# A nanobody against YhcF, mutation by mutation

The target was YhcF, a DNA-binding transcriptional regulator of the GntR family.

Target sequence: MTLTITLTDGASPSEEIEHQIREEITSGRLGVGTRLPSVRQLAADVGVAAGTVAKAYKRLEADGTVVTSGRGGTRVGERHGAAAQTVVARARELVRAARTEGADLDEAVRVLRAVWDD

Starting nanobody, numbered sequentially along its chain: DVQLVESGGGLVQPGGSLRLSCAASGRTSSLRTMGWFRQAPGKAREFVVAILLSGTTNDAVSLEGRFTISRDNAKNTVYLQINSLRPEDTAVYYCASAKKYIFTNSAYASDYDYWGQGTLVTVSS

Predicted complex (target, then binder):
Amino acid sequence: MTLTITLTDGASPSEEIEHQIREEITSGRLGVGTRLPSVRQLAADVGVAAGTVAKAYKRLEADGTVVTSGRGGTRVGERHGAAAQTVVARARELVRAARTEGADLDEAVRVLRAVWDD
Amino acid sequence: DVQLVESGGGLVQPGGSLRLSCAASGRTSSLRTMGWFRQAPGKAREFVVAILLSGTTNDAVSLEGRFTISRDNAKNTVYLQINSLRPEDTAVYYCASAKKYIFTNSAYASDYDYWGQGTLVTVSS
Repeated sequence: MTLTITLTDGASPSEEIEHQIREEITSGRLGVGTRLPSVRQLAADVGVAAGTVAKAYKRLEADGTVVTSGRGGTRVGERHGAAAQTVVARARELVRAARTEGADLDEAVRVLRAVWDD
Repeated sequence: DVQLVESGGGLVQPGGSLRLSCAASGRTSSLRTMGWFRQAPGKAREFVVAILLSGTTNDAVSLEGRFTISRDNAKNTVYLQINSLRPEDTAVYYCASAKKYIFTNSAYASDYDYWGQGTLVTVSS
């Protein structure tokens, strides 16, 4: 598992943390059941207040993206949809096939659009 | 705009110890993670250990805790202490740094932005 966080000098580090974790979960880079750093540890490591990280985790928990248990900490949840995970897995296969044939992103999108209406 | 210079490599006996240094210069205020990779002859570059600004460290599990990273923030320098050296540790050791916080015990080289030229460690067989 690899989690990377980039913070800008922008207005909302809580939103940056939330969105970056959500994107890594949605893309499948963070798998179901993967443990996240504790609120306290992540806050110390990225140099923000613990409340900033807690707010990000609470927003992720509100829609089931992560789940929290006392002894298990915060983990990637199952609630972001088996269908969404399946679509992501198939999209990865399409990307690999497209790259093998030398197609770029625009070509892959055109193929998706062409087959969408079949 | 960031330069990393490793030093401290050399020839050592099995069972010995060695301390490598990596001095960072230039626009170092943007760095969030610093670490060490190594590349043995004919093998892929592999992760050894990294340290965050907070002092939190992440090391490769396969190295059995023989590699310890530390940081002197005042000097923008990280150190790699290598203990109980084995012939299999023979490699070029690279310092690397990133502008992002990297939380892993198995890091990808592609996550790192700046690299040193490397320092050779040879463990006699």

Every structure and outcome here was predicted by computation, and none was measured.

Step 1. The predicted outcome of F103W and Y108F, both in the binder's CDR3, was better engagement of the target. Phe103 had lain against the target's Leu3, Ile5, Leu42, Asp45 and Val46, with a backbone hydrogen bond to Leu3. The larger tryptophan kept all this, reached Met1 and Pro37, and added a hydrogen bond to Asp45, which its ring NH makes possible. Phe108 touched the target's Thr2 as tyrosine had, while the binder's Tyr101 lost contact with Ile5. Tryptophan seemed the likelier cause, and both mutations were carried forward.

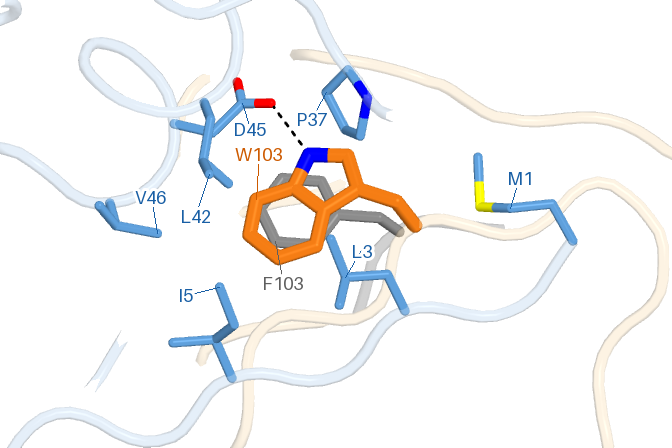
F103W among the target's Met1, Leu3, Ile5, Pro37, Leu42, Asp45 and Val46, with the old side chain gray, the new one orange and target residues blue. Only one of the repeated predictions is pictured each time, with dashes for its possible hydrogen bonds; the discussion ignores those that don't recur across predictions.

Step 2. The binder was altered by S54K in CDR2 and F108R in CDR3, and its modelled grip tightened. Lys54 still rested against the target's Asp45 but lacked serine's hydrogen bond. Arg108 left Thr2 and sat near the target's Arg29, a like charge. Lysine may have suited the acidic Asp45, but these contacts did not explain the gain. Both mutations stayed.

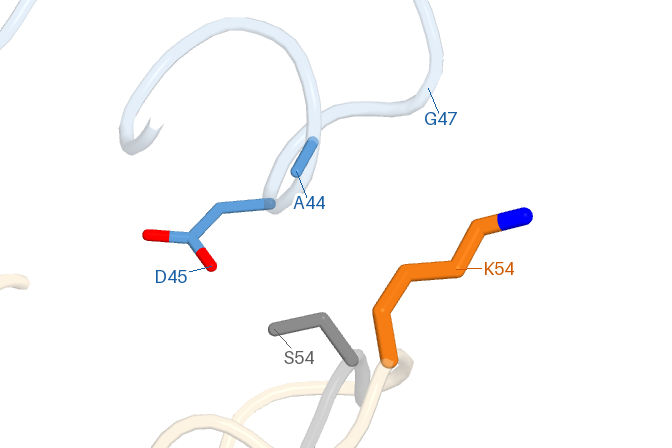
S54K beside the target's Ala44, Asp45 and Gly47.

Step 3. Where Y101I and W103Q were made, predicted affinity fell steeply against the best design so far. The binder's Tyr101 had touched the target's Val46 and bonded to Ile5 backbone to backbone, while Trp103 had covered a largely hydrophobic patch. With both rings gone, the binder could not be placed reliably, so no new contacts could be read.

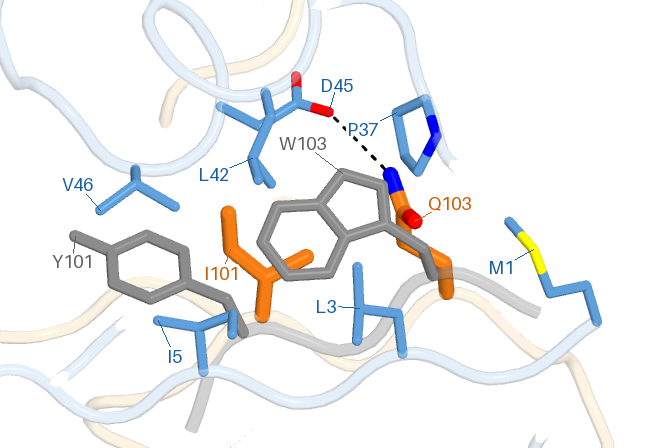
W103Q and Y101I with the target's Leu3, Ile5, Leu42, Asp45 and Val46.

Step 4. Following T56K and W103S, the binder was expected to bind far less tightly, and its position became uncertain. Thr56, in CDR2, had hydrogen-bonded to the target's Gln41 and Asp45, which a long, flexible lysine might not manage. Serine was probably too small to cover what Trp103 had covered.

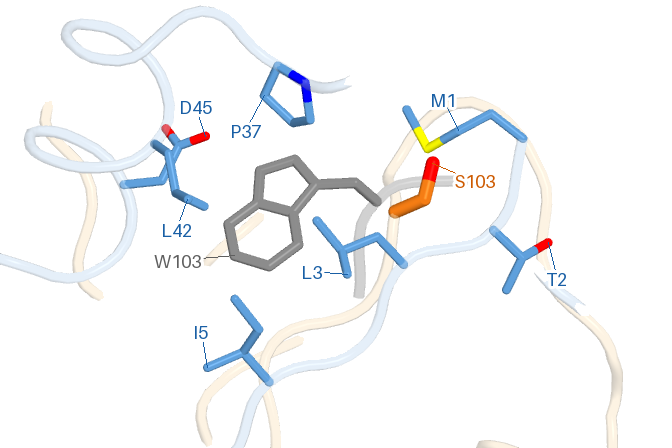
W103S, laid onto the earlier pose, near the target's Leu3, Ile5, Leu42 and Asp45.

Step 5. The computed result of Y101F and W103E was a large loss of engagement, with no dependable model of the complex. Phenylalanine kept a ring at binder position 101, the milder change. Glutamate would have brought a negative charge to a greasy patch beside the target's Asp45, making it the stronger suspect.

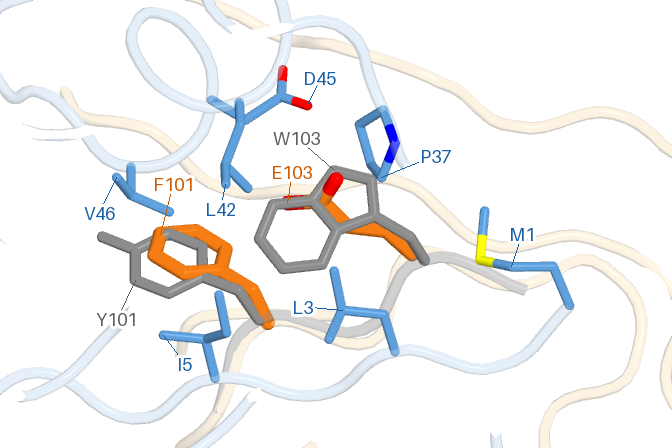
W103E and Y101F, laid onto the earlier pose, near the target's Ile5, Leu42, Asp45 and Val46.

Step 6. K54S, W103F and T104S loosened the predicted grip greatly. Ser54 recovered its hydrogen bond to the target's Asp45, Ser104 kept threonine's bonds to Met1 and Thr2, and the binder's Tyr101 touched Ile5 again. Phe103, however, gave up Met1, Pro37 and the hydrogen bond to Asp45. Either reversal, at 54 or at 103, could have contributed.

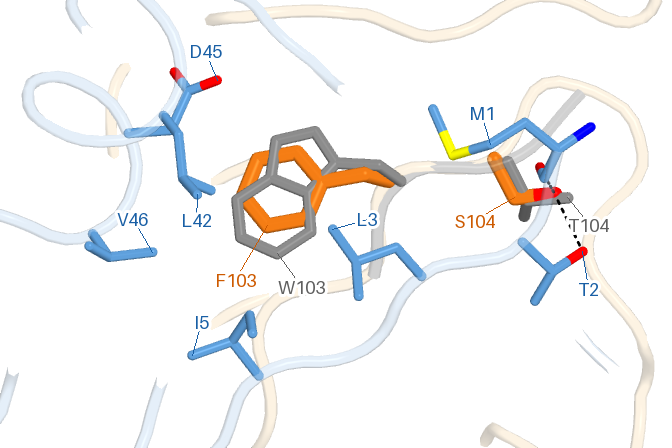
W103F and T104S with the target's Met1, Thr2, Leu3, Ile5, Leu42 and Asp45.

Step 7. With W103Y and N105Q, modelled affinity dropped sharply, and no trustworthy binding arrangement emerged. The binder's Asn105 had only grazed the target's Met1, so suspicion fell on position 103. Tyrosine is aromatic and can donate a hydrogen bond, but its shape and donor placement differ from tryptophan's.

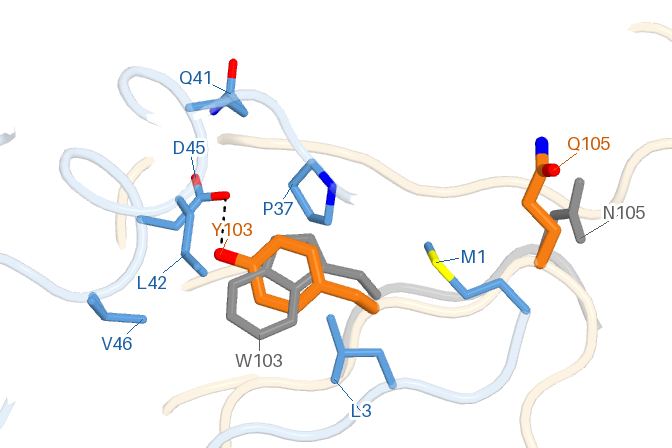
W103Y and N105Q with the target's Met1, Leu3, Pro37, Leu42 and Asp45.

Step 8. Following K100R, T104S and S106D, all in CDR3, the binder was predicted to bind more tightly. Lys100 had lain against the target's Thr4, and arginine's broader tip also reached Thr6. Ser104 preserved the hydrogen bonds to Thr2 and the Met1 backbone. Ser106 had by then merely brushed Thr2, whereas aspartate, a good acceptor, hydrogen-bonded to it. Either new contact could have helped, and all three mutations joined the best design so far.

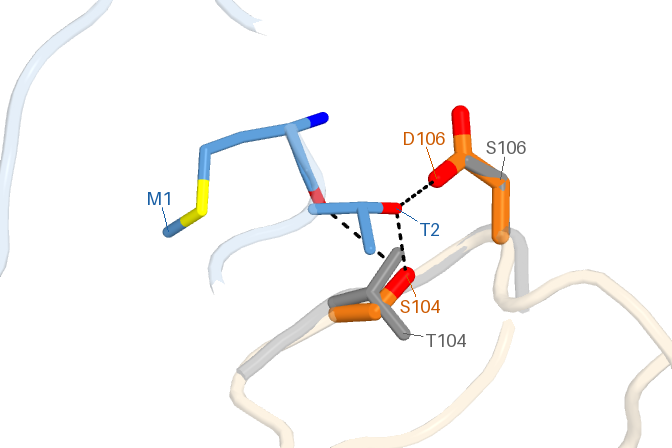
T104S and S106D beside the target's Met1 and Thr2.

Step 9. The predicted outcome of W103F and D106S was much poorer engagement, and the binder's placement was left in doubt. Tryptophan had hydrogen-bonded to the target's Asp45, which phenylalanine's side chain cannot do, and aspartate had bonded to Thr2. Weakening both attachments together may have been too much.

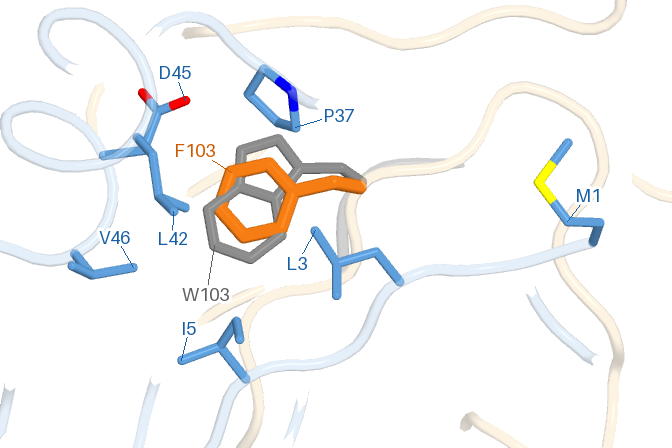
W103F with the target's Leu3, Ile5, Pro37, Leu42, Asp45 and Val46.

Step 10. The binder was changed by A107T and R108G, and its computed grip became far looser. Thr107 just skimmed the target's Thr2, as alanine had. Gly108 made no lasting contact, so the like-charge pairing with Arg29 disappeared. The contacts did not account for the loss, though glycine might have made CDR3 too flexible.

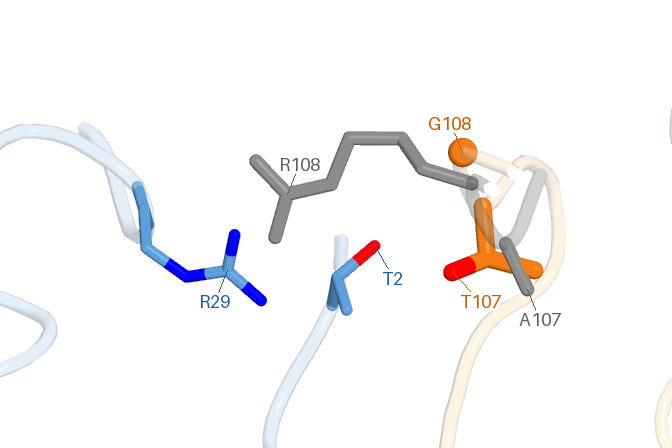
A107T and R108G near the target's Thr2 and Arg29.

Step 11. Where N105L, R108P and D111G were made, expected affinity plunged, and the complex could not be modelled with confidence. The binder's Asn105 and Asp111 had only grazed the target's Met1 and Thr2, respectively, and Arg108 had sat near Arg29. With so little direct contact at stake, proline and glycine may instead have disturbed the loop's shape.

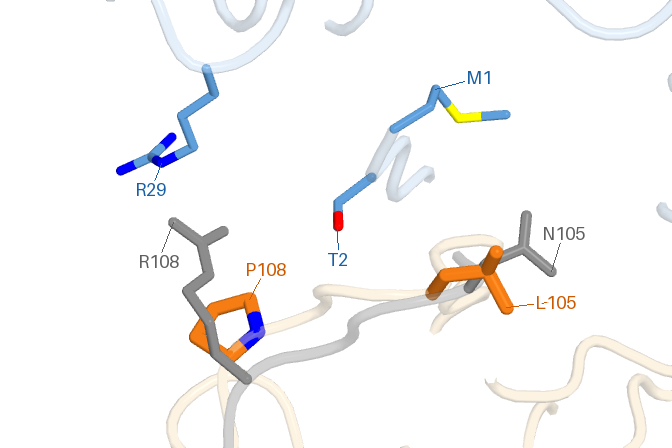
N105L and R108P, laid onto the earlier pose, near the target's Met1, Thr2 and Arg29.

Step 12. After K54Q, R100Y and S104N, the binder was predicted to hold far less tightly, with no clear docking position. The mutations removed positive side chains that had lain against the target's Asp45 and across Thr4 and Thr6. They also put a bulkier amide where a small hydroxyl had bonded to Met1 and Thr2. No single cause could be separated.

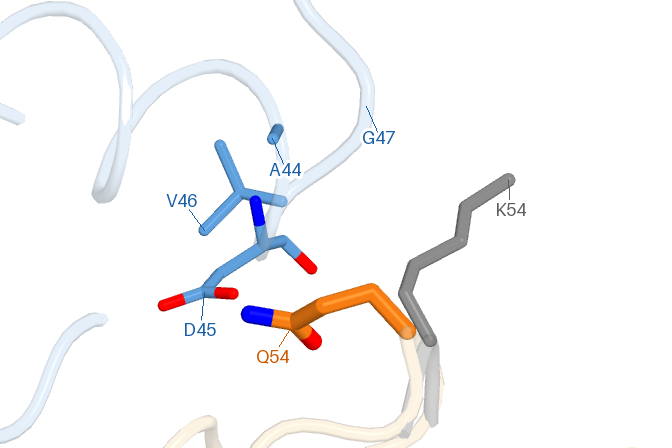
K54Q, laid onto the earlier pose, near the target's Ala44, Asp45, Val46 and Gly47.

Step 13. The modelled effect of Y101G and S104G was a severe loss of engagement, leaving the binder's position unresolved. Besides its backbone bond to the target's Ile5, Tyr101 had by then touched Asp45 and Val46 and hydrogen-bonded to the Val46 backbone. The glycines removed that ring and the Ser104 hydroxyl, and probably slackened the stretch of CDR3 paired with the target's strand.

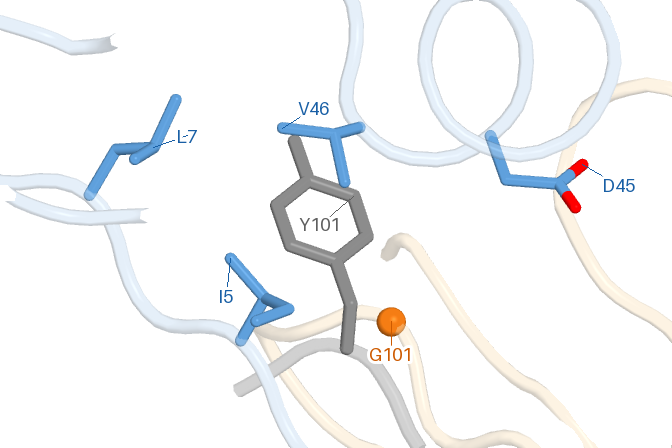
Y101G with the target's Ile5, Leu7, Asp45 and Val46.

Step 14. L52R, W103R and D106W weakened the predicted grip drastically, and no convincing complex remained. The binder's Leu52 and Trp103 had both touched the target's Asp45, so arginines might have offered complementary charge. But Arg103 would also have faced Leu3, Ile5 and Leu42, and Trp106 replaced a small acceptor beside Thr2 with a bulky ring.

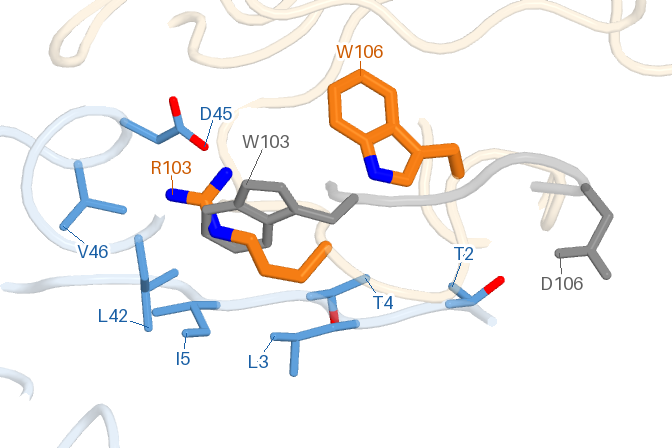
W103R and D106W, laid onto the earlier pose, near the target's Thr2, Leu3, Ile5, Leu42 and Asp45.

Step 15. With T56S, R100K and W103F, computed affinity slipped. Ser56 kept a hydrogen bond to the target's Asp45 but lost the one to Gln41. Lys100 touched Thr4 but no longer Thr6, and Phe103 lost Pro37 and the bond to Asp45. The binder's Tyr101 regained Ile5. These conservative swaps seemed to preserve the interface while trimming it, and they were not kept.

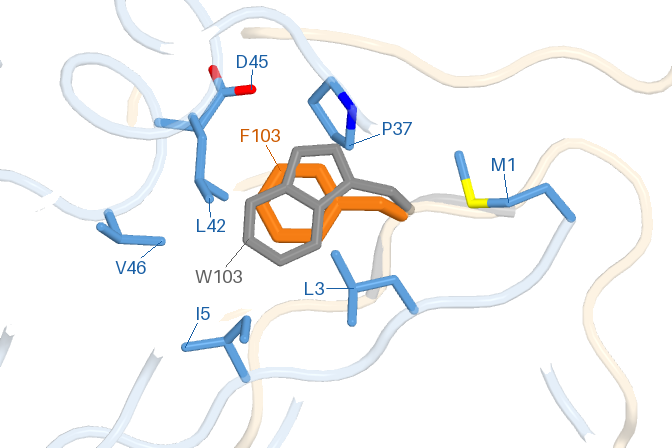
W103F with the target's Leu3, Ile5, Pro37, Leu42, Asp45 and Val46.

Step 16. Following L52D and D106T, the binder was expected to bind much more weakly, and its placement was unreliable. Leu52, in CDR2, had rested against the target's Asp45, where another aspartate would probably be repelled. Threonine may also have failed to reproduce Asp106's bond to Thr2.

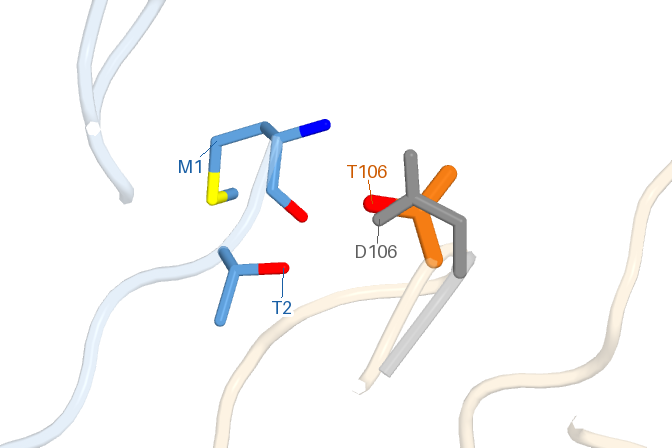
D106T, laid onto the earlier pose, near the target's Met1 and Thr2.

Step 17. The predicted result of W103L and S104T was far worse engagement, without a credible bound structure. Threonine at binder position 104 had earlier made the same contacts as serine, which pointed to Leu103. Leucine is hydrophobic, but it lacks tryptophan's breadth and cannot donate a side-chain hydrogen bond to the target's Asp45.

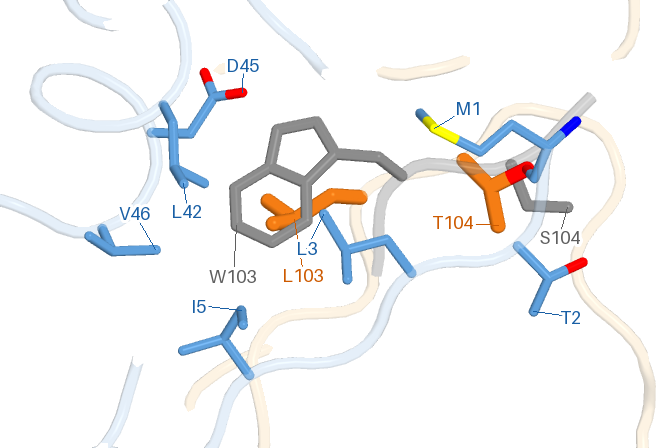
W103L and S104T with the target's Met1, Thr2, Leu3, Ile5, Leu42 and Asp45.

Step 18. The binder was altered by I102Q and D106F, and its modelled grip loosened greatly, with no settled position on the target. Ile102 had lain against the target's Thr4, and its branched side chain may have favored an extended backbone more than glutamine did. Phenylalanine's ring could not replace Asp106's hydrogen bond to Thr2.

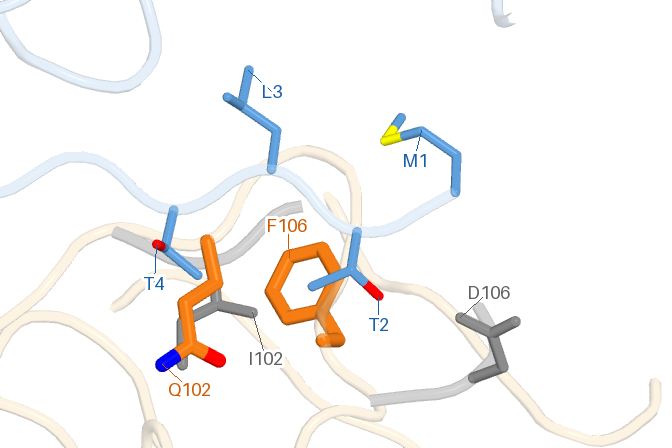
I102Q and D106F, laid onto the earlier pose, near the target's Met1, Thr2, Leu3 and Thr4.

The best design overall came from step 8 and carried S54K, K100R, F103W, T104S, S106D and Y108R. It was predicted to bind far better than the starting nanobody, through a confidently modelled interface.

Final sequence: DVQLVESGGGLVQPGGSLRLSCAASGRTSSLRTMGWFRQAPGKAREFVVAILLKGTTNDAVSLEGRFTISRDNAKNTVYLQINSLRPEDTAVYYCASAKRYIWSNDARASDYDYWGQGTLVTVSS

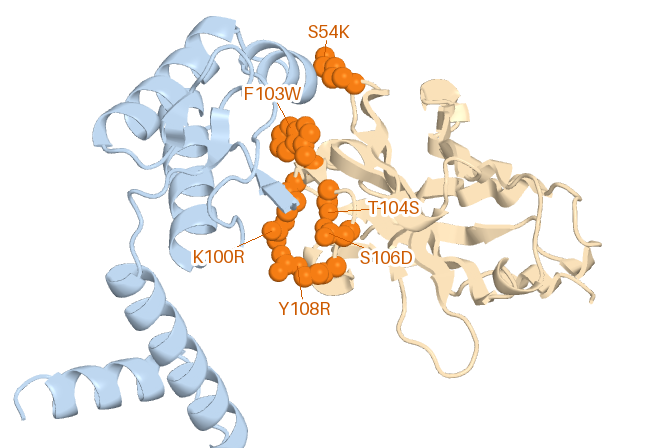
The whole final complex, with the target pale blue, the binder pale orange and side chains that differ from the start as orange spheres.

What did this target want from a binder? The predictions favored a CDR3 running along its N-terminal strand, with binder positions 101 and 103 bonded through the backbone to the target's Ile5 and Leu3. They favored tryptophan at 103, covering the patch of Leu3, Ile5, Pro37, Leu42 and Val46 while bonding to Asp45. Every replacement of it fared worse, although always alongside other mutations.

Around that anchor, the favored binder had Tyr101 against Val46, and Arg100 and Ile102 along the target's threonines. It had a small hydroxyl at 104 for Met1 and Thr2, and aspartate at 106 for Thr2. In CDR2, Leu52, Lys54 and Thr56 gathered around the target's Asp45, with Thr56 also bonding to Gln41. Arg108 was retained without an evident contact benefit.

The predictions argued against small or charged residues at 103, acids facing Asp45, bulky rings at 106, and glycine or proline substitutions in CDR3. Because the mutations always came in groups, each of these preferences remained an inference.